# Mutating an antibody Fv against MraZ

The target was the transcriptional regulator MraZ from Bacillota: MFFGEYRHNMDTKGRLSIPSKMRNQCGSLVYVTRGNEGCLNVYNEEGWNAYYQGLAQLSQRKKEARKFLRLVQSKTHDIEFDKTGRINIPADLRSLAGLEKECVIIGVGDHMEIWNQQKWESYYEENDADFDELSEMLEEE

The starting Fv, with heavy (H:) and light (L:) chains each numbered sequentially, was: VH: QITLKESGPTLVKPTQTLTLTCTVSGFSLADLGVHWIRQPPGKALEWLGVIYYNDEKDYNAAFMSRLTITKDNSKNQVVLTMNNMDPVDTATYYCARISDSYLGLEYWGQGTLVTVSS VL: DIQMTQSPSSLSASVGDRVTITCKASQDDSDSFAWYQQKPGKAPKLLIYDLDNLQTGVPDRFSGSGYGTDFTFTISSLQPEDIATYFCQQSSDTSYTFGQGTKLEIK

All structures here were computer models, and the effects on binding were predicted from them rather than measured.

## Step 1: H:D100T

H:D100T was predicted to be a large regression from the starting design, which remained the incumbent, or best design so far. H:Asp100, in CDR-H3, had only grazed the target's His8, yet with threonine there the Fv could not be placed reliably. The mutation removed a negative charge and added a branched side chain, but so faint a contact did not explain the loss.

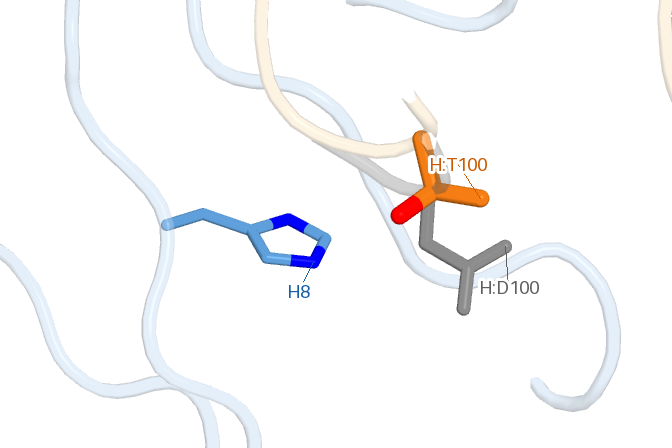
H:D100T beside the target's His8, with the old side chain in gray, the new one in orange and target residues in blue. These views use one predicted model apiece and draw its polar contacts as dashes; the text counts only contacts that most of the models share.

## Step 2: H:L32Y/H:Y52Q/L:D93Y

With H:L32Y/H:Y52Q/L:D93Y, the modelled complex weakened, and the incumbent stayed. H:Leu32 had brushed the target's Ser20 and Arg23, H:Tyr52 had rested against Lys83 and Thr84, and L:Asp93 had formed salt bridges with Arg15 and Arg86. Losing those charge pairs or the aromatic packing could have hurt, but the variant gave no dependable structure to inspect.

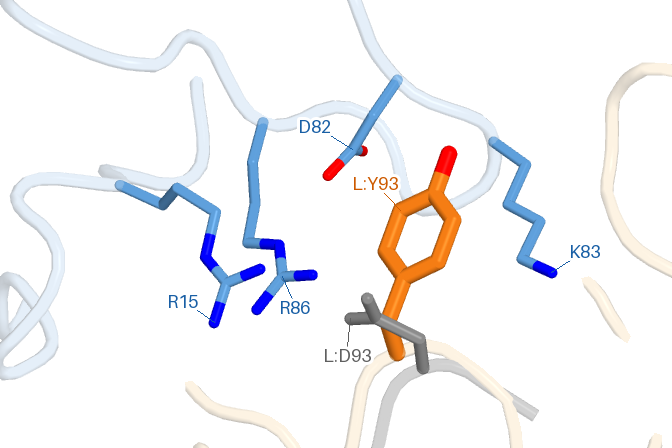
L:D93Y with the target's Arg15, Asp82, Lys83 and Arg86.

## Step 3: H:Y52M/L:D31N/L:N53D

The H:Y52M/L:D31N/L:N53D variant was expected to be far less able to bind, and was dropped. It altered the packing of H:Tyr52 and the hydrogen bond partner of the target's Lys101, L:Asn53. It also neutralized L:Asp31, perhaps easing repulsion from the target's Asp11 but giving up salt bridges to Lys13 and Arg15. The new contacts were uncertain, and no single mutation could be blamed.

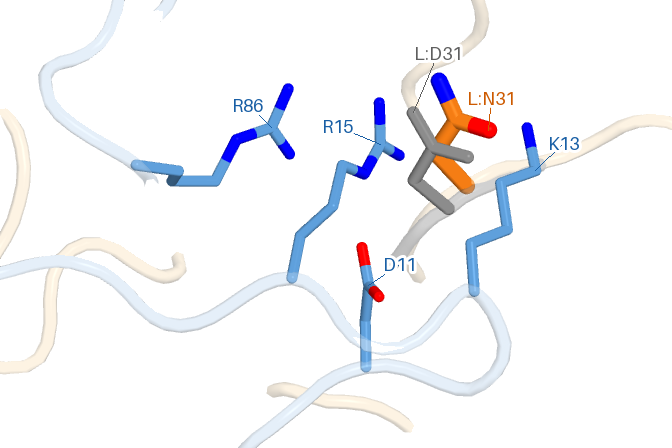
L:D31N, overlaid on the incumbent's pose, with the target's Asp11, Lys13, Arg15 and Arg86.

## Step 4: H:Y53H

For H:Y53H, the computed verdict was strongly destabilizing. H:Tyr53, in CDR-H2, had lain against the target's Arg23, Lys83 and Thr84 while hydrogen bonding to the backbone of Asp82. Histidine yielded no trustworthy binding mode, possibly because its smaller, more polar ring could not provide the same packing and reach. Tyrosine stayed.

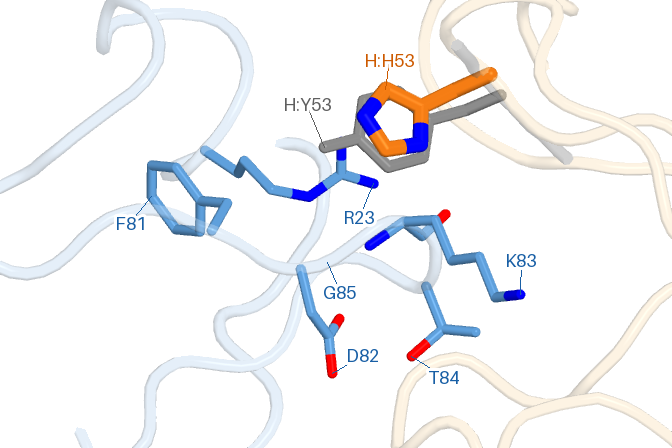
H:Y53H among the target's Arg23 and Phe81 through Gly85.

## Step 5: H:Y53K/H:D100Y/H:S101L

For binding to MraZ, H:Y53K/H:D100Y/H:S101L was predicted to be highly detrimental, and it was discarded. H:Ser101 had used its backbone to hydrogen bond with the target's Ser17, as leucine could in principle, but the variant's placement was unresolved. H:Tyr53 and H:Asp100 had each been sensitive alone, so replacing them may have been enough to cause the drop.

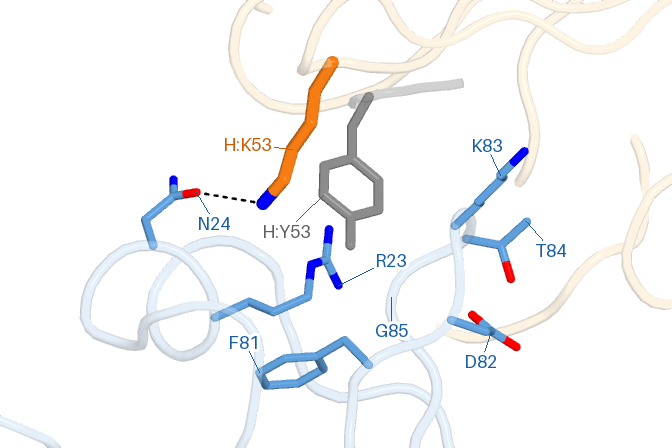
H:Y53K with the target's Arg23, Asn24 and Phe81 through Gly85.

## Step 6: H:D58G/H:L103I/L:Y49F

H:D58G/H:L103I/L:Y49F brought essentially no predicted change from the incumbent, which was retained. Glycine removed the salt bridge from H:Asp58 to the target's Lys83, and some contacts elsewhere slipped. Meanwhile H:Ile103 settled against the target's Thr84 and Arg86, whereas leucine had only skimmed Asn9. Framework residue L:49 stayed marginal with either ring. The gains and losses may have cancelled.

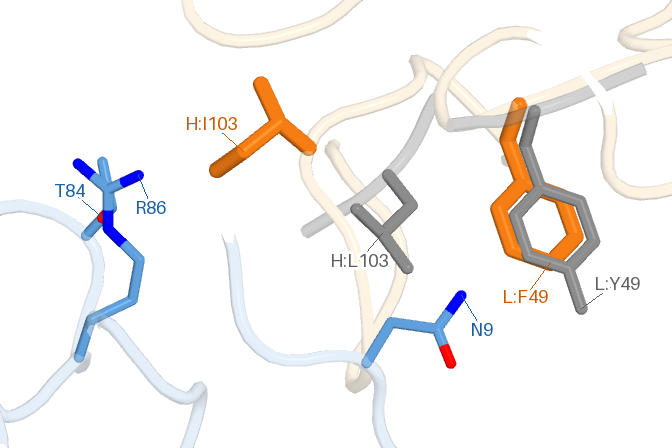
H:L103I/L:Y49F with the target's Asn9, Thr84 and Arg86.

## Step 7: H:N54D/H:Y102D

Owing to H:N54D/H:Y102D, the complex was predicted to weaken sharply, and neither mutation was kept. H:Asn54 had leaned on the target's Lys83, and H:Tyr102 on Ser17 and Thr84. Carboxylates are costly to shield from water at packing sites, which might account for the result, though no reliable geometry emerged to support that reading.

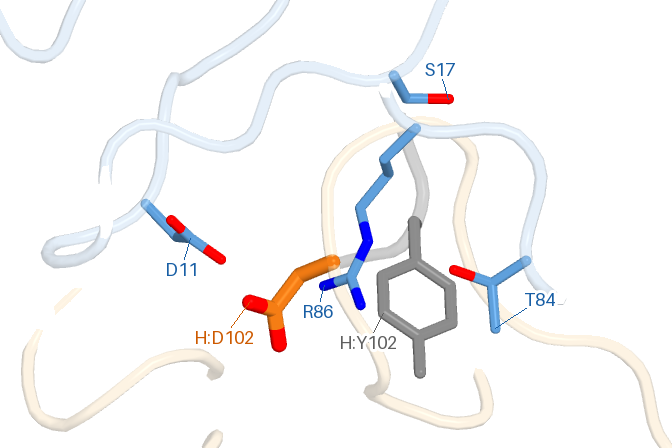
H:Y102D near the target's Asp11, Ser17, Thr84 and Arg86.

## Step 8: H:E56R/L:D31A/L:Y49P

H:E56R/L:D31A/L:Y49P was expected to leave the Fv much less able to bind, so the incumbent held. The model could not settle on an interface, but each mutation carried a plausible cost. H:Arg56 put a positive charge where glutamate had touched the target's Lys83, L:Ala31 could not pair with its Lys13 and Arg15, and L:Pro49 might have distorted the framework.

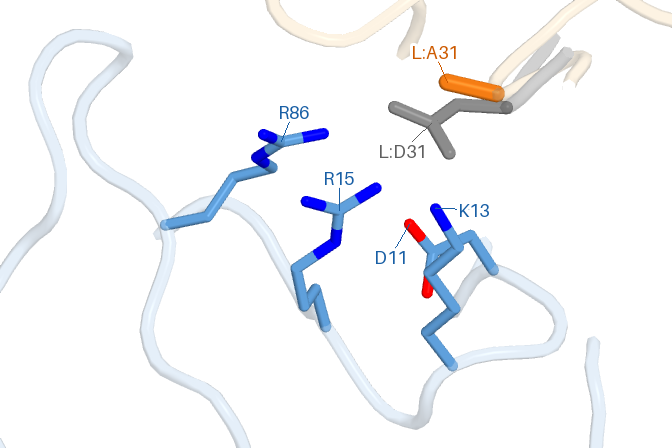
L:D31A, superimposed on the incumbent's pose, with the target's Asp11, Lys13, Arg15 and Arg86.

## Step 9: H:Y52W/H:D100Y/L:D52E

The prediction for H:Y52W/H:D100Y/L:D52E was severe destabilization, and the variant was set aside. It enlarged the ring beside the target's Lys83 and Thr84, lengthened the acid paired with Lys101, and removed the charge at H:100. That last change echoed step 1, but the effects were inseparable and the new contacts unclear.

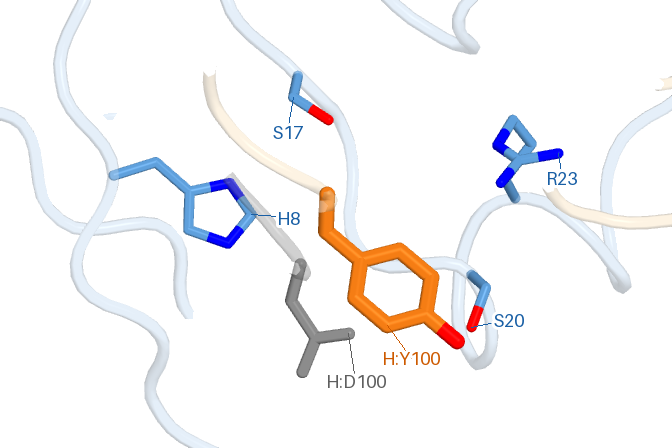
H:D100Y with the target's His8, Ser17, Ser20 and Arg23.

## Step 10: H:N54W/H:Y102H

For predicted binding, H:N54W/H:Y102H was very harmful, leaving the incumbent in place. As in step 7, changing this pair produced no credible docking arrangement. Tryptophan may have crowded the target's Lys83, or histidine may have suited the surface at Ser17 and Thr84 poorly.

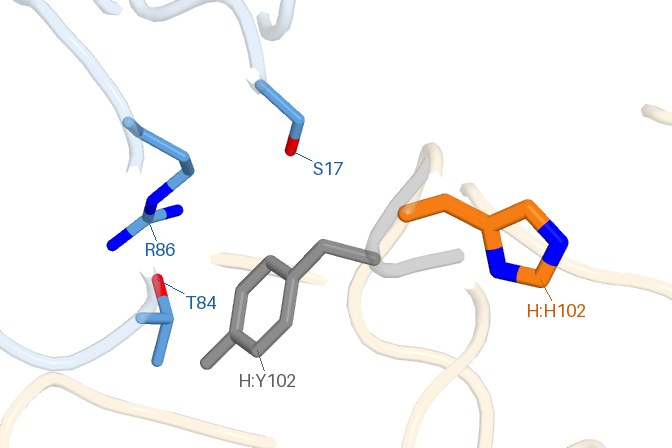
H:Y102H beside the target's Ser17, Thr84 and Arg86.

## Step 11: L:N53F

L:N53F was a predicted improvement on the incumbent and replaced it. This CDR-L2 position traded a hydrogen bond to the target's Lys101 for packing against Asn9 and Glu102, and neighbouring L:Asp52 lost its salt bridge to Lys101.

Elsewhere, H:Asp100 now nestled against the target's Pro19 and hydrogen bonded to both the backbone and side chain of Ser20. The benefit may therefore have come partly from a shift in how the Fv sat, as well as from the ring itself.

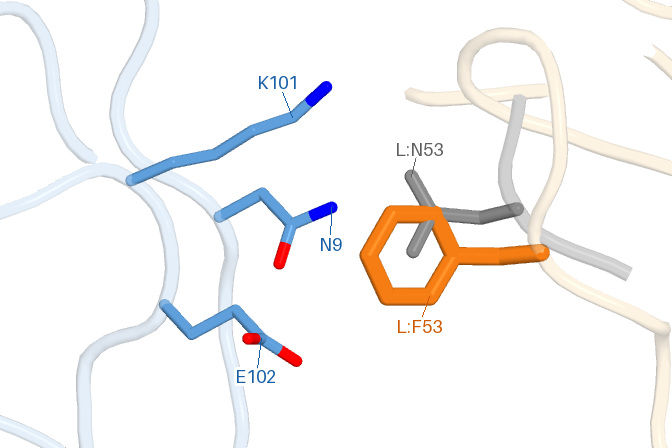
L:N53F with the target's Asn9, Lys101 and Glu102.

## Step 12: H:N54F/H:D100I

With H:N54F/H:D100I, the modelled complex weakened greatly, and the step 11 design stood. Isoleucine's side chain could not reproduce the hydrogen bonds from H:Asp100 to the target's Ser20, while H:Phe54 added bulk where asparagine had met Lys83. Losing the acid was a likely contributor, although the variant's orientation remained uncertain.

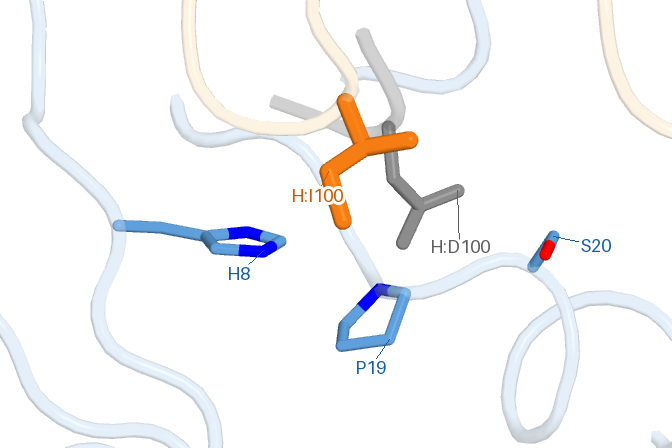
H:D100I near the target's His8, Pro19 and Ser20.

## Step 13: H:S101G/H:Y102T

The H:S101G/H:Y102T variant was expected to be better able to bind, and became the incumbent. Both CDR-H3 positions nevertheless lost contact. H:Ser101 had touched the target's His8 and hydrogen bonded to Ser17, which glycine merely approached. H:Tyr102 had covered the target's Thr84, while threonine found no steady partner.

At the target's Lys101, L:Asp52 regained its salt bridge and L:Asp50 exchanged its own for a backbone hydrogen bond. A slimmer, more flexible CDR-H3 may have let other loops sit more comfortably.

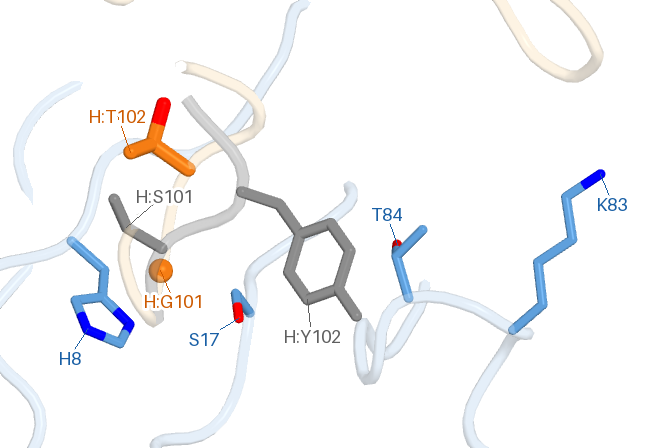
H:S101G/H:Y102T with the target's His8, Ser17, Lys83 and Thr84.

## Step 14: H:L32F/H:D100E/L:F53S

For H:L32F/H:D100E/L:F53S, the computed verdict was stabilizing, and all three were carried forward. H:Phe32, in CDR-H1, pressed against the target's Ser20, which leucine had hardly reached. H:Glu100 preserved the acid's contacts with Pro19 and Ser20. L:Ser53 replaced the ring's packing with a hydrogen bond to the target's Asn9.

H:Asp31 gained packing with the target's Ser20 but lost its hydrogen bond to Asn24, and H:Tyr53 exchanged contact with Arg23 for Gly85. A closer fit around Ser20 was a plausible cause, but no mutation could be credited alone.

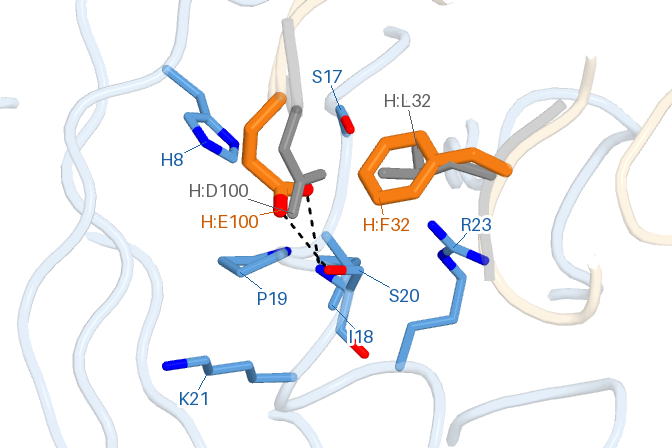
H:L32F/H:D100E with the target's His8, Ser17 through Lys21, and Arg23.

## Step 15: H:Y52L/H:Y53F/H:D58Y

H:Y52L/H:Y53F/H:D58Y was predicted to be strongly detrimental to binding and was rejected. H:Leu52 kept contact with the target's Lys83 but lost Thr84. H:Phe53 still packed, yet lacked the hydroxyl to bond with the backbone of Asp82, and H:Tyr58 reduced a salt bridge with Lys83 to simple contact.

H:Asn54 and H:Glu56 also let go of that lysine, and L:Asp29 lost a salt bridge to the target's Lys13. L:Asp93 gained one with Arg86 but approached the like-charged Asp82. Nonpolar contact seemed a poor substitute for polar interactions around this target loop.

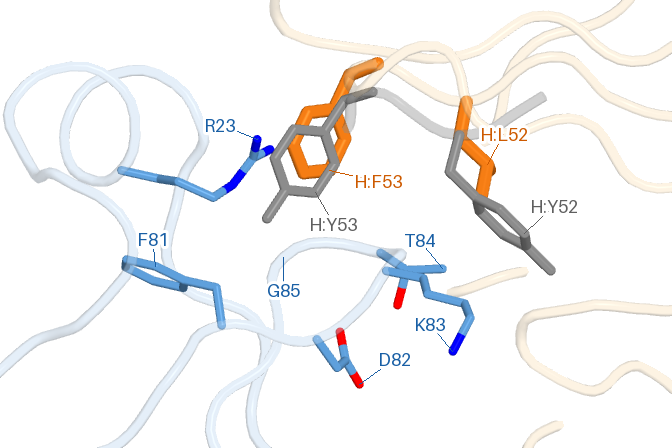
H:Y52L/H:Y53F with the target's Arg23 and Phe81 through Gly85.

## Step 16: L:T94D

L:T94D made about no predicted difference from the incumbent and was not adopted. Both side chains at this CDR-L3 position only brushed the target's Lys83. The added acid formed no salt bridge, suggesting that merely being near an opposite charge was not enough.

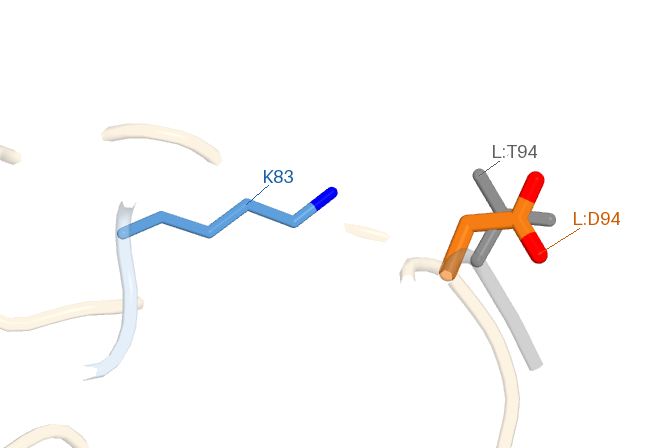
L:T94D beside the target's Lys83.

## Step 17: H:G101S

Owing to H:G101S, the predicted complex weakened, so glycine stayed. Serine restored packing against the target's His8, and H:Leu103 picked up Arg86, but H:Tyr53 lost contact with Gly85 and H:Glu100 with Pro19. This reversal isolated a benefit of glycine in this background, perhaps because it let the loop position H:Glu100 more favorably.

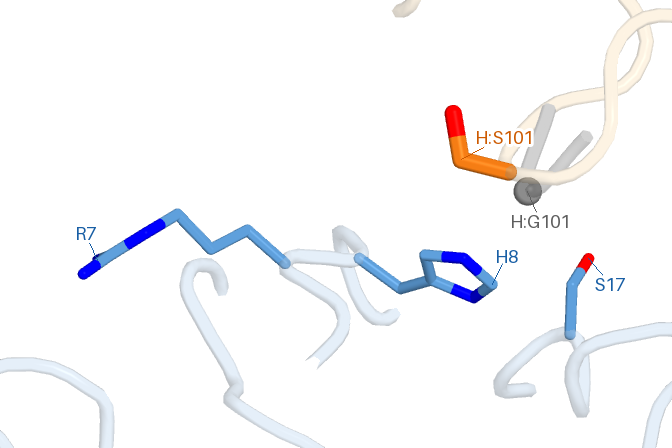
H:G101S with the target's Arg7, His8 and Ser17.

## The resulting design

The best design came from step 14 and was predicted to bind far better than the start, with a confidently modelled interface. It carried H:L32F/H:D100E/H:S101G/H:Y102T/L:N53S.

Its sequence was: VH: QITLKESGPTLVKPTQTLTLTCTVSGFSLADFGVHWIRQPPGKALEWLGVIYYNDEKDYNAAFMSRLTITKDNSKNQVVLTMNNMDPVDTATYYCARISEGTLGLEYWGQGTLVTVSS VL: DIQMTQSPSSLSASVGDRVTITCKASQDDSDSFAWYQQKPGKAPKLLIYDLDSLQTGVPDRFSGSGYGTDFTFTISSLQPEDIATYFCQQSSDTSYTFGQGTKLEIK

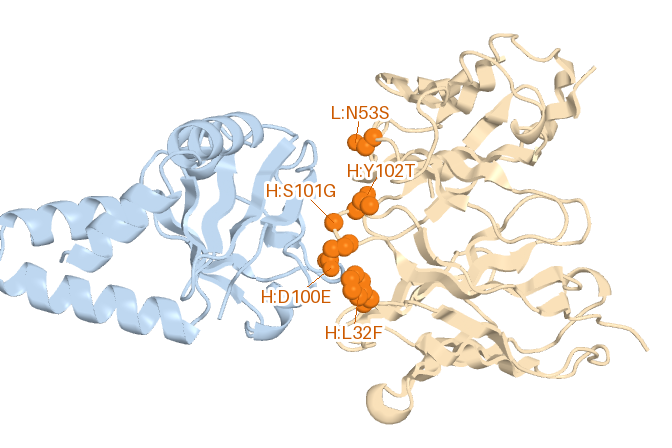
The final complex, with MraZ in pale blue, the Fv in pale orange and side chains that differ from the start as orange spheres.

## What MraZ wanted from a binder

Around the target's Pro19 and Ser20, the predictions favored an acid at H:100 followed by glycine at H:101. The best design added H:Phe32 against Ser20, though its contribution was never isolated.

At the target's loop from Asp82 to Gly85, the favored arrangement combined packing with polar chemistry. H:Tyr53 supplied both a ring and a hydrogen bond, while H:Tyr52, H:Asn54, H:Glu56 and H:Asp58 surrounded Lys83. H:Asp58 was dispensable in one combination.

The light chain met basic target residues with acids: L:Asp29 and L:Asp31 at Lys13, L:Asp31 and L:Asp93 at Arg15, and L:Asp52 at Lys101. None was tested alone. L:53 could engage the target's Asn9 through either an aromatic ring or a small hydrogen bonding side chain.

The predictions argued against removing the charge at H:100 or replacing H:Tyr53. Less directly, they disfavored changing H:Tyr52, putting bulky rings at H:54, and neutralizing L:Asp31 or L:Asp93. At H:101, they favored the smallest residue even when a larger one touched more of the target.